# Fitting a helical minibinder to a peptidase C39 domain

This site poses a mixed chemical problem: aromatic and aliphatic side chains lie among lysines, carboxylates and amides, so a binder has to cover greasy surface without stranding polar groups away from water. The target is a peptidase C39 domain-containing protein from the Microgenomates group, and the binder has 66 residues in three helices and their loops. All structures and binding outcomes here are computer predictions, not measurements.

Target sequence: MKKLNIPFIKNRGSECGQACVAMMIKYFKPNFEPDFDEFNKIIHHKNGMATFPPQNAILLDHYGIKTMSYSSDSIMTSSEDFDQFRRWFGKDFDYEMKSVDLPSFDWMVKEFRSKKLFIQKETTFEELIDLFEQGFLVCIPINWNILNDKSGSYDGHFVILTEVNNNKILIHDPNTGPFVEYDSDLLKKSWELPPVADDFFVAFGLK

Starting binder: EDEEDEEFEELFERLAEIVEEVLEEYGDDATEEELVDRVYERLREEGVSPDFSDMVIRALIRYFSQ

Co-folded model of the target and the binder:
């Protein structure tokens, strides 16, 4: 059983990843006041476009927060590799590509490769929970429609784990609120099923 | 509750110190697997508990190697 008292910061709109990063920074730096416009400059975020896990890790690193990203997929390709995007998005490719700013993606890949913030590894949900129980802050992309028992296409969303308690996991959902409780099997399913599959990032260090 | 947090922080700080010491001693010439083995060796020698997972140790190695 583990609980982390992570400060809650609400998403301004299309910035759920940035909100999660703000929460992680404020956990280690309690006086930190997030500036989302500055965040977006640092990670080359365009209004209304997707933010990828590497952009969030780059942002954490910029503020001196120890971080690492994990995925079995090689996130280090280029925006010209549409086969990579087809593998990621599957049947939702045409829909998801509307939210991808290709110049920002290329910048992200180059920046991320210049920093050793990535471990290519096939990670199980149980290993991800183990990191949380060892005191790492864990941020995961999930399929919001699966998590909320709704039909529809993939709806990617970032959340932070805050408590693990037997078969229950509490998260901060920057859209819904703090300490939202889910059955662990449901949260696992929302994370591990394609197109999201085993992607996540962490922040760690002394509080 | 606060005492458990302080003990964990001390253990984590010691782990981070061990990782930095291993990196300084073996440098860029060692493989990541060799560095992981050296860190576990040092943890055993010092009697450090709890048993940190492989993923934690690799994260610290990667971060401090930048």
């Amino acid at each position: 059983m583990k609980k982390l008292n992570i400060p809650f910061i609400k998403n301004r709109g299309s910035e759920c990843g940035q909100a999660c990063v703000a929460m992680m920074i404020k956990y280690f730096k309690p006086n930190f006041e997030p500036d989302f416009d500055e965040f977006n400059k640092i990670i080359h975020h365009k209004n209304g476009m997707a933010t990828f896990p590497p952009q969030n890790a780059i942002l954490l690193d910029h503020y001196g927060i120890k971080t690492m990203s994990y995925s079995s997929d090689s996130i280090m390709t280029s925006s010209e590799d549409f086969d990579q995007f087809r593998r990621w998005f599957g049947k939702d490719f045409d829909y998801e590509m509307k939210s991808v700013d290709l110049p920002s993606f290329d910048w992200m890949v180059k920046e991320f490769r210049s920093k050793k913030l990535f471990i290519q590894k096939e990670t199980t949900f149980e290993e991800l929970i183990d990191l949380f129980e060892q005191g790492f802050l864990v941020c995961i992309p999930i399929n919001w429609n699966i998590l909320n028992d709704k039909s529809g296409s993939y709806d990617g969303h970032f959340v932070i784990l805050t408590e693990v308690n037997n078969n229950k996991i509490l998260i901060h959902d920057p859209n819904t609120g703090p300490f939202v409780e889910y059955d662990s099997d449901l949260l696992k399913k929302s994370w591990e099923l394609p197109p999201v599959a085993d992607d996540f990032f962490v922040a760690f260090g002394l509080k | 509750e606060d005492e458990e947090d302080e003990e964990f922080e001390e253990l984590f700080e010691r782990l981070a110190e061990i990782v930095e010491e291993v990196l300084e001693e073996y440098g860029d010439d060692a493989t990541e697997e060799e560095l992981v083995d050296r860190v576990y060796e040092r943890l055993r020698e010092e009697g450090v508990s709890p048993d940190f997972s492989d993923m934690v140790i690799r994260a610290l190695i990667r971060y401090f190697s930048q």

Each variant is built on, and compared with, the best design so far, called the parent.

## Helix 1 and the hydrophobic center

The first variant is A16E, and its predicted effect is strongly favorable for binding. A16, in binder helix 1, has no steady target contact, while the glutamate just reaches target K66 and G205. A carboxylate near a lysine plausibly adds electrostatic attraction, although such marginal contact does not fully explain so large a gain. Binder M55 loses its backbone hydrogen bond to target Y70, and binder A59 leaves target M68. A16E is carried forward.

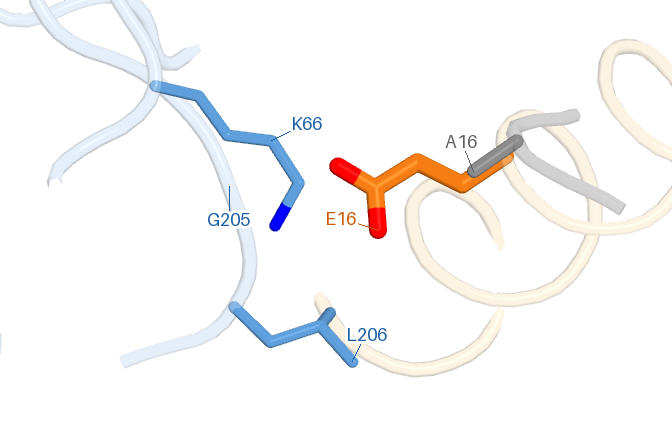
A16E, with the old side chain in gray, the new one in orange, and target K66, G205 and L206 in blue. The close-ups each come from a single predicted structure, whose polar contacts are dashed; the text goes by what most predictions agree on, which may be fewer bonds.

Per the model, combining E1R, P50H, M55T and V56A probably boosts affinity for the target. Both helix 3 side chains shrink. M55 lies across target Y70, K121, T123, E127 and L131, whereas threonine keeps only L131, and A56 keeps target Q134 but gives up F136. In the binder's loops, H50 grazes target Q134 and R1 has no steady partner. Binder L60 now meets target F136, and binder Y63 meets target M68, so helix 3 may be settling differently, but no single substitution can take the credit. All four enter the parent.

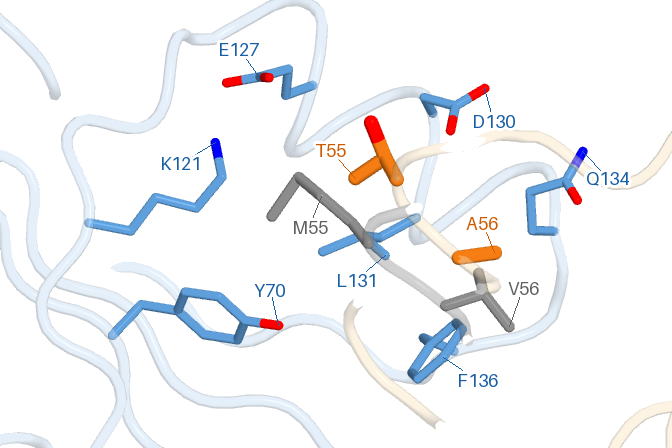
M55T and V56A beside target Y70, K121, E127, L131, Q134 and F136.

When it comes to F8W, A59L, L60V and F64W together, predicted binding stays about where it was. W8 covers target Q134 and G135 as phenylalanine does, and W64 rests more fully on target K66. L59 extends beyond target F136 to M68, Y70, L131 and F204, but the shorter V60 loses F204 and only brushes F136. Packing gained and lost may cancel out. The parent is unchanged.

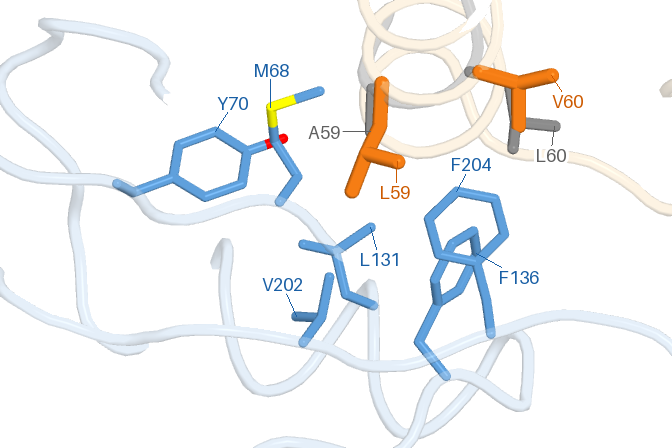
A59L and L60V with target M68, Y70, L131, F136 and F204.

As far as modelled binding goes, F12I with G47E is beneficial. In helix 1, isoleucine keeps the phenylalanine's contacts with target F136 and F204 and adds G135. Binder loop position 47 has no steady contact before or after. The binder's N-terminus also engages, with R1 hydrogen bonding to the backbone of target Y27 and D2 to target N5. A smaller residue at 12 might let helix 1 sit closer, though neither substitution is tested alone. Both are kept.

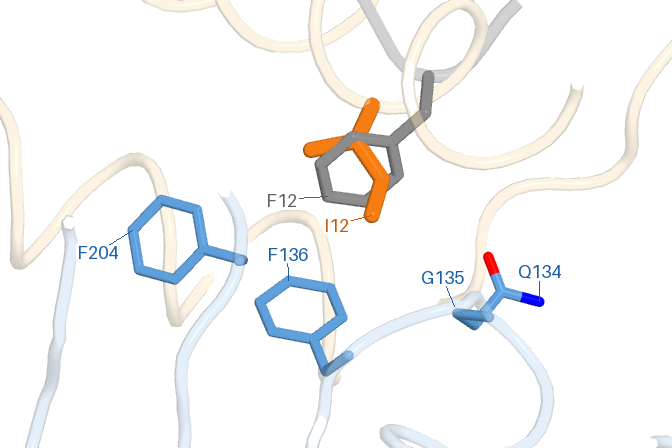
F12I next to target Q134, G135, F136 and F204.

## The polar rim and the loop before helix 3

The predicted consequence of D5E is weakened binding. In the parent, D5 of helix 1 hydrogen bonds to target Y27 and to both the side chain and backbone of target N5. Glutamate keeps those bonds but shifts its packing from target Y27 to L4, and binder I12 comes off target G135 and F136. The extra methylene may preserve the polar network at the price of displacing the helix. D5 stays.

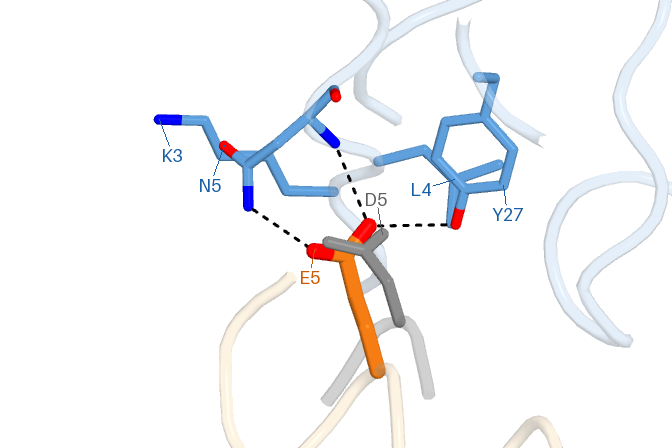
D5E among target K3, L4, N5 and Y27.

The computed binding call for D51P with D54P is a large loss. The backbone of binder D51 hydrogen bonds to target Q134, which P51 merely skims. Position 54, early in helix 3, has no steady contact either way. Binder S53 trades packing for a hydrogen bond with Q134, and binder I12 loses target F204. Proline lacks an amide hydrogen and restricts the backbone, so either substitution could distort the approach to helix 3. Neither is kept.

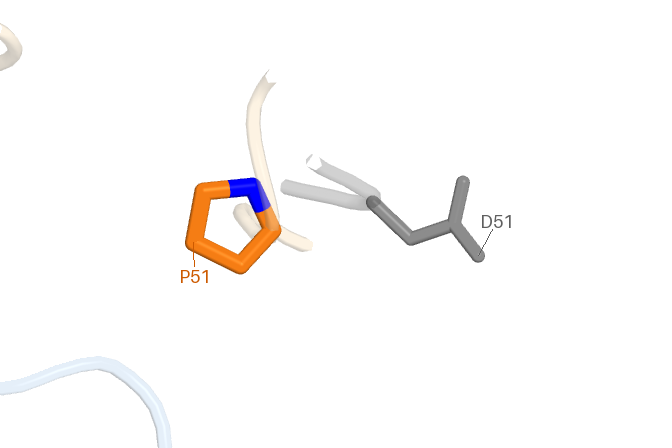
D51P in the binder, with no target residue near enough to be drawn.

Next is E16P, whose predicted effect is strongly unfavorable for binding. In this parent, E16 lies against target K66 and forms a salt bridge with it. Proline removes the charge, hardly reaches the lysine and tends to kink helices. A bent helix 1 would fit the distant losses, as binder R1 and D2 release target Y27 and N5. The parent keeps E16.

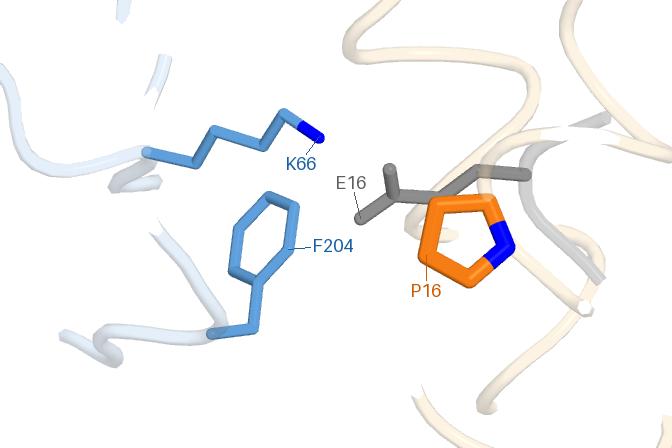
E16P near target K66 and F204.

## The binder's termini and helix 3

According to the model, the set R1V, E16Q, H50I and Q66M probably lowers affinity a great deal. V1 loses target Y27, Q16 cannot form the salt bridge with target K66, and I50 loses the faint contact with target Q134. At the binder's C-terminus, M66 lies on target K116 and L117 but lacks the glutamine's hydrogen bond to the K116 backbone. Losing these polar interactions together is a likely cause, though their shares cannot be separated. The variant is dropped.

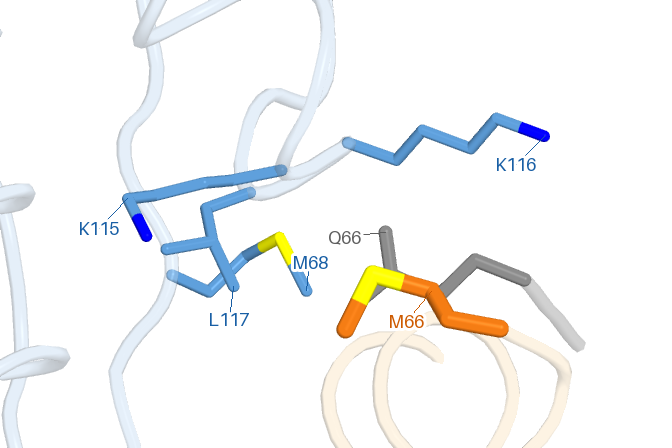
Q66M alongside target M68, K115, K116 and L117.

Now, when it comes to T55I with Q66R, predicted binding gets better. T55 touches only target L131, while isoleucine also reaches Y70, K121 and E127, recovering much of the original methionine's footprint. Binder R66 forms a salt bridge with target D61, hydrogen bonds to the backbone of K115 and lies along K116 and L117. Its long, cationic side chain seems to suit this edge despite the like charge of target K207 nearby. Both substitutions join the parent.

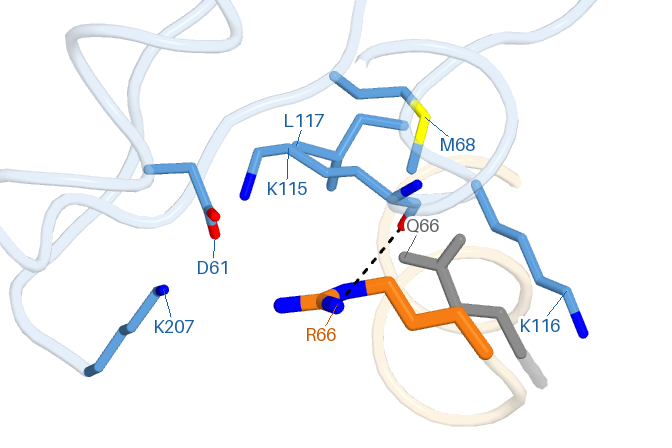
Q66R with target D61, K115, K116, L117 and K207.

For binding the target, S53T with A59V is predicted to be highly detrimental. Binder S53 hydrogen bonds to target Q134 through its backbone and side chain. Threonine still touches Q134 but bonds to target D130 instead. In helix 3, A59 only skims the target, whereas valine presses on Y70, F136 and F204. Hydrogen bonds from binder R1 and D5 are also lost. The rearranged loop, the added bulk or both may shift the binder, and the parent stands.

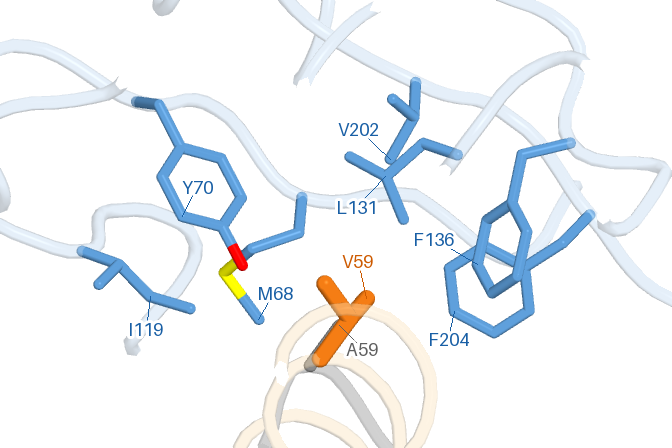
A59V facing target M68, Y70, I119, F136 and F204.

The modelled consequence of L60I with Y63R is greatly weakened binding. Both sit in helix 3. L60 spans target F136 and F204, but isoleucine holds only F204. Y63 covers target K66, M68, L117 and F204, while arginine loses M68 and L117 and puts a positive charge beside the lysine. Thinner hydrophobic coverage and charge repulsion are both reasonable suspects. Neither substitution is retained.

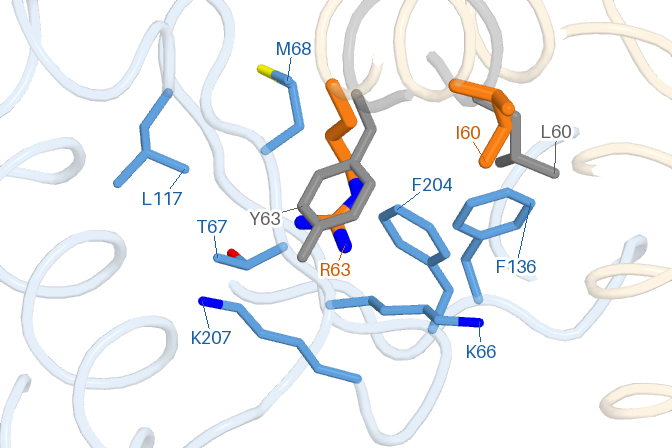
Y63R and L60I with target K66, M68, L117, F136 and F204.

For R38I, H50Q, I55L and A59V together, the computed binding call is essentially no change. Position 38, in helix 2, stays out of contact. Q50 loses the histidine's hydrogen bond to the backbone of target Q134, L55 keeps the isoleucine's partners, and V59 again meets target Y70, F136 and F204. Valine at 59 is therefore tolerable in this company, which hints that S53T contributed to the earlier loss without proving it. The parent remains the same.

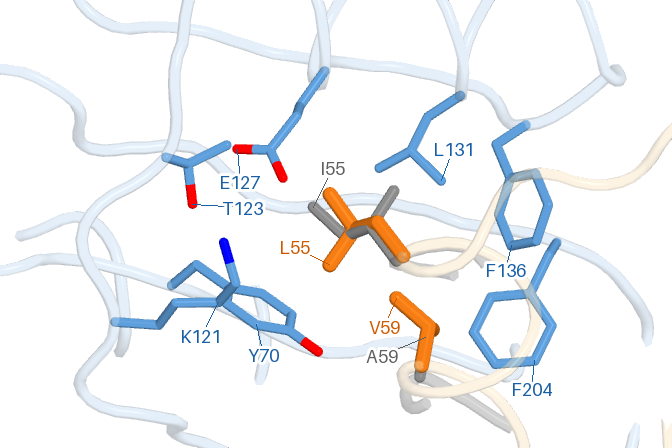
I55L and A59V against target Y70, K121, E127, L131, F136 and F204.

## The charged positions flanking the center

For E16M with L60Q, the predicted effect is unfavorable for binding. Methionine touches target K66 and G205 but cannot make the glutamate's salt bridge. Q60 keeps target F204, loses F136 and brings an amide to an aromatic surface, where shedding its water is probably costly. Binder R1 and D2 also lose their hydrogen bonds to the target. This pair is set aside.

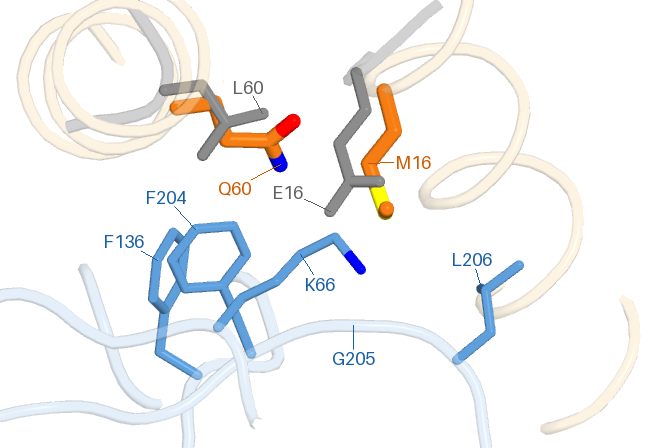
E16M and L60Q near target K66, F136, F204 and G205.

Per the model, the combination of R1L, E16A, H50L and R66E probably lowers affinity sharply. No reliable bound arrangement emerges, so there are no new contacts to interpret. Chemically, the variant removes the side chains that engage target Y27, K66 and Q134, and reverses the charge that pairs with target D61. Any of these could contribute, and none is carried forward.

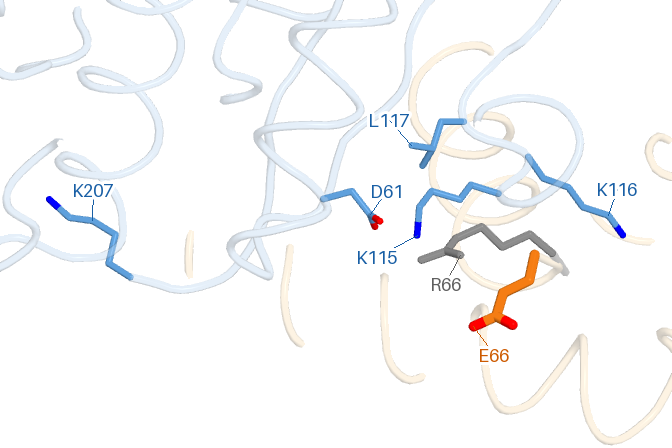
R66E shown with target D61, K115, K116, L117 and K207.

When it comes to R66Q alone, predicted binding gets worse. Glutamine still rests on target K116, but the D61 salt bridge, the K115 backbone hydrogen bond and the L117 contact disappear. Binder H50 and F52 also loosen their hold on target Q134. Because I55 stays in place, this reversion shows that arginine contributes to the prediction in its own right. R66 stays.

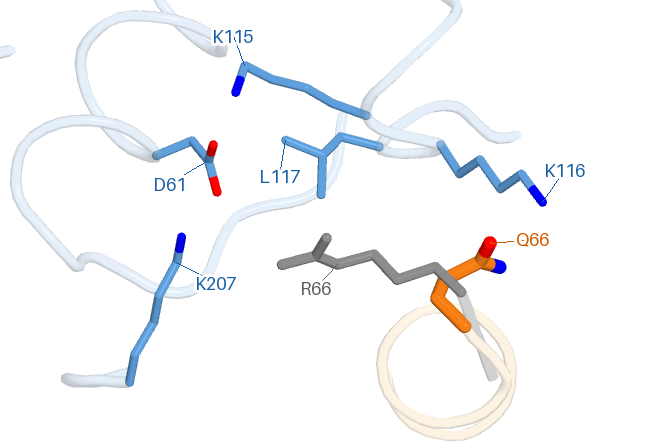
R66Q beside target D61, K115, K116 and L117.

As far as predicted binding goes, the set R1K, I12M, E16D and D51G is very detrimental. K1 loses target Y27, and M12 keeps target F136 but not G135 or F204. D16 still forms the salt bridge with target K66, while G51, like the aspartate, scarcely meets target Q134. Binder D2 and D5 lose their hydrogen bonds to target N5. Conserving the charges at 1 and 16 is apparently not enough to keep helix 1 seated amid these changes. The parent is retained.

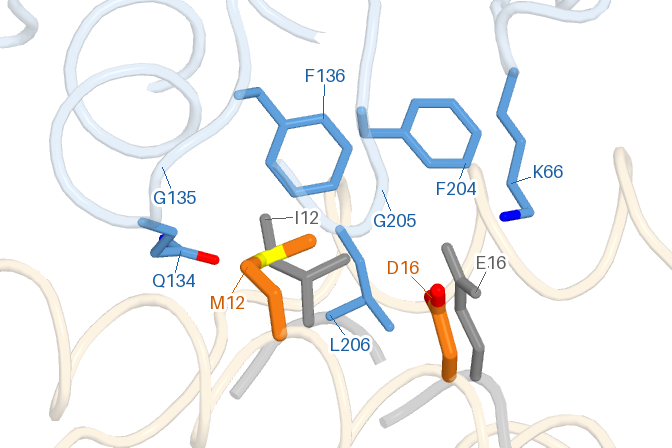
I12M and E16D with target K66, G135, F136 and F204.

## The whole interface

The best design overall is the parent formed by adding T55I and Q66R. Relative to the start it carries E1R, F12I, A16E, G47E, P50H, M55I, V56A and Q66R. It is predicted to bind far better, with a confidently modelled interface.

Best design: RDEEDEEFEELIERLEEIVEEVLEEYGDDATEEELVDRVYERLREEEVSHDFSDIAIRALIRYFSR

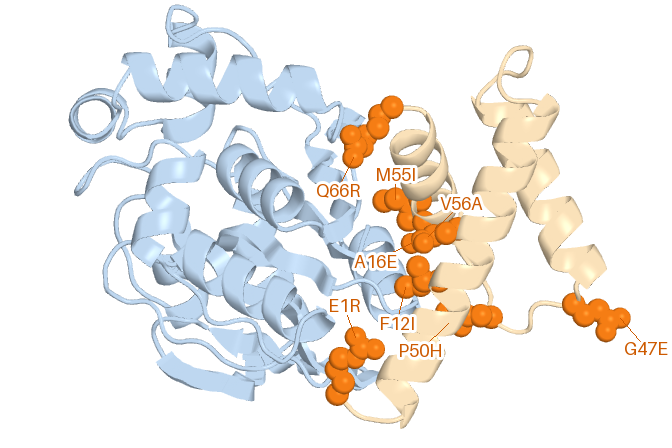
The whole final complex, with the target in pale blue, the binder in pale orange and side chains that differ from the start as orange spheres.

In the center, the predictions favor hydrophobic side chains at binder positions 12, 55, 60 and 63. I12 and L60 cover target F136 and F204, I55 sits by target Y70 and L131, and the Y63 ring reaches target M68 and L117. Alanine suffices at 56 and 59, and variants with more bulk at 8, 59 or 64 bring no net gain. Most of this evidence comes from grouped substitutions.

Around the rim, single substitutions give firmer guidance. The predictions favor glutamate at binder 16 facing target K66, arginine at binder 66 reaching target D61, and the short aspartate at binder 5 against target N5 and Y27. Binder R1 adds a hydrogen bond to target Y27, as binder H50 and S53 do to target Q134.

The predictions argue against proline at 16, lengthening D5 and neutralizing R66. With less certainty about the individual cause, they also disfavor other uncharged residues at 16, paired prolines at 51 and 54, threonine at 53, and polar or charged replacements for L60 and Y63.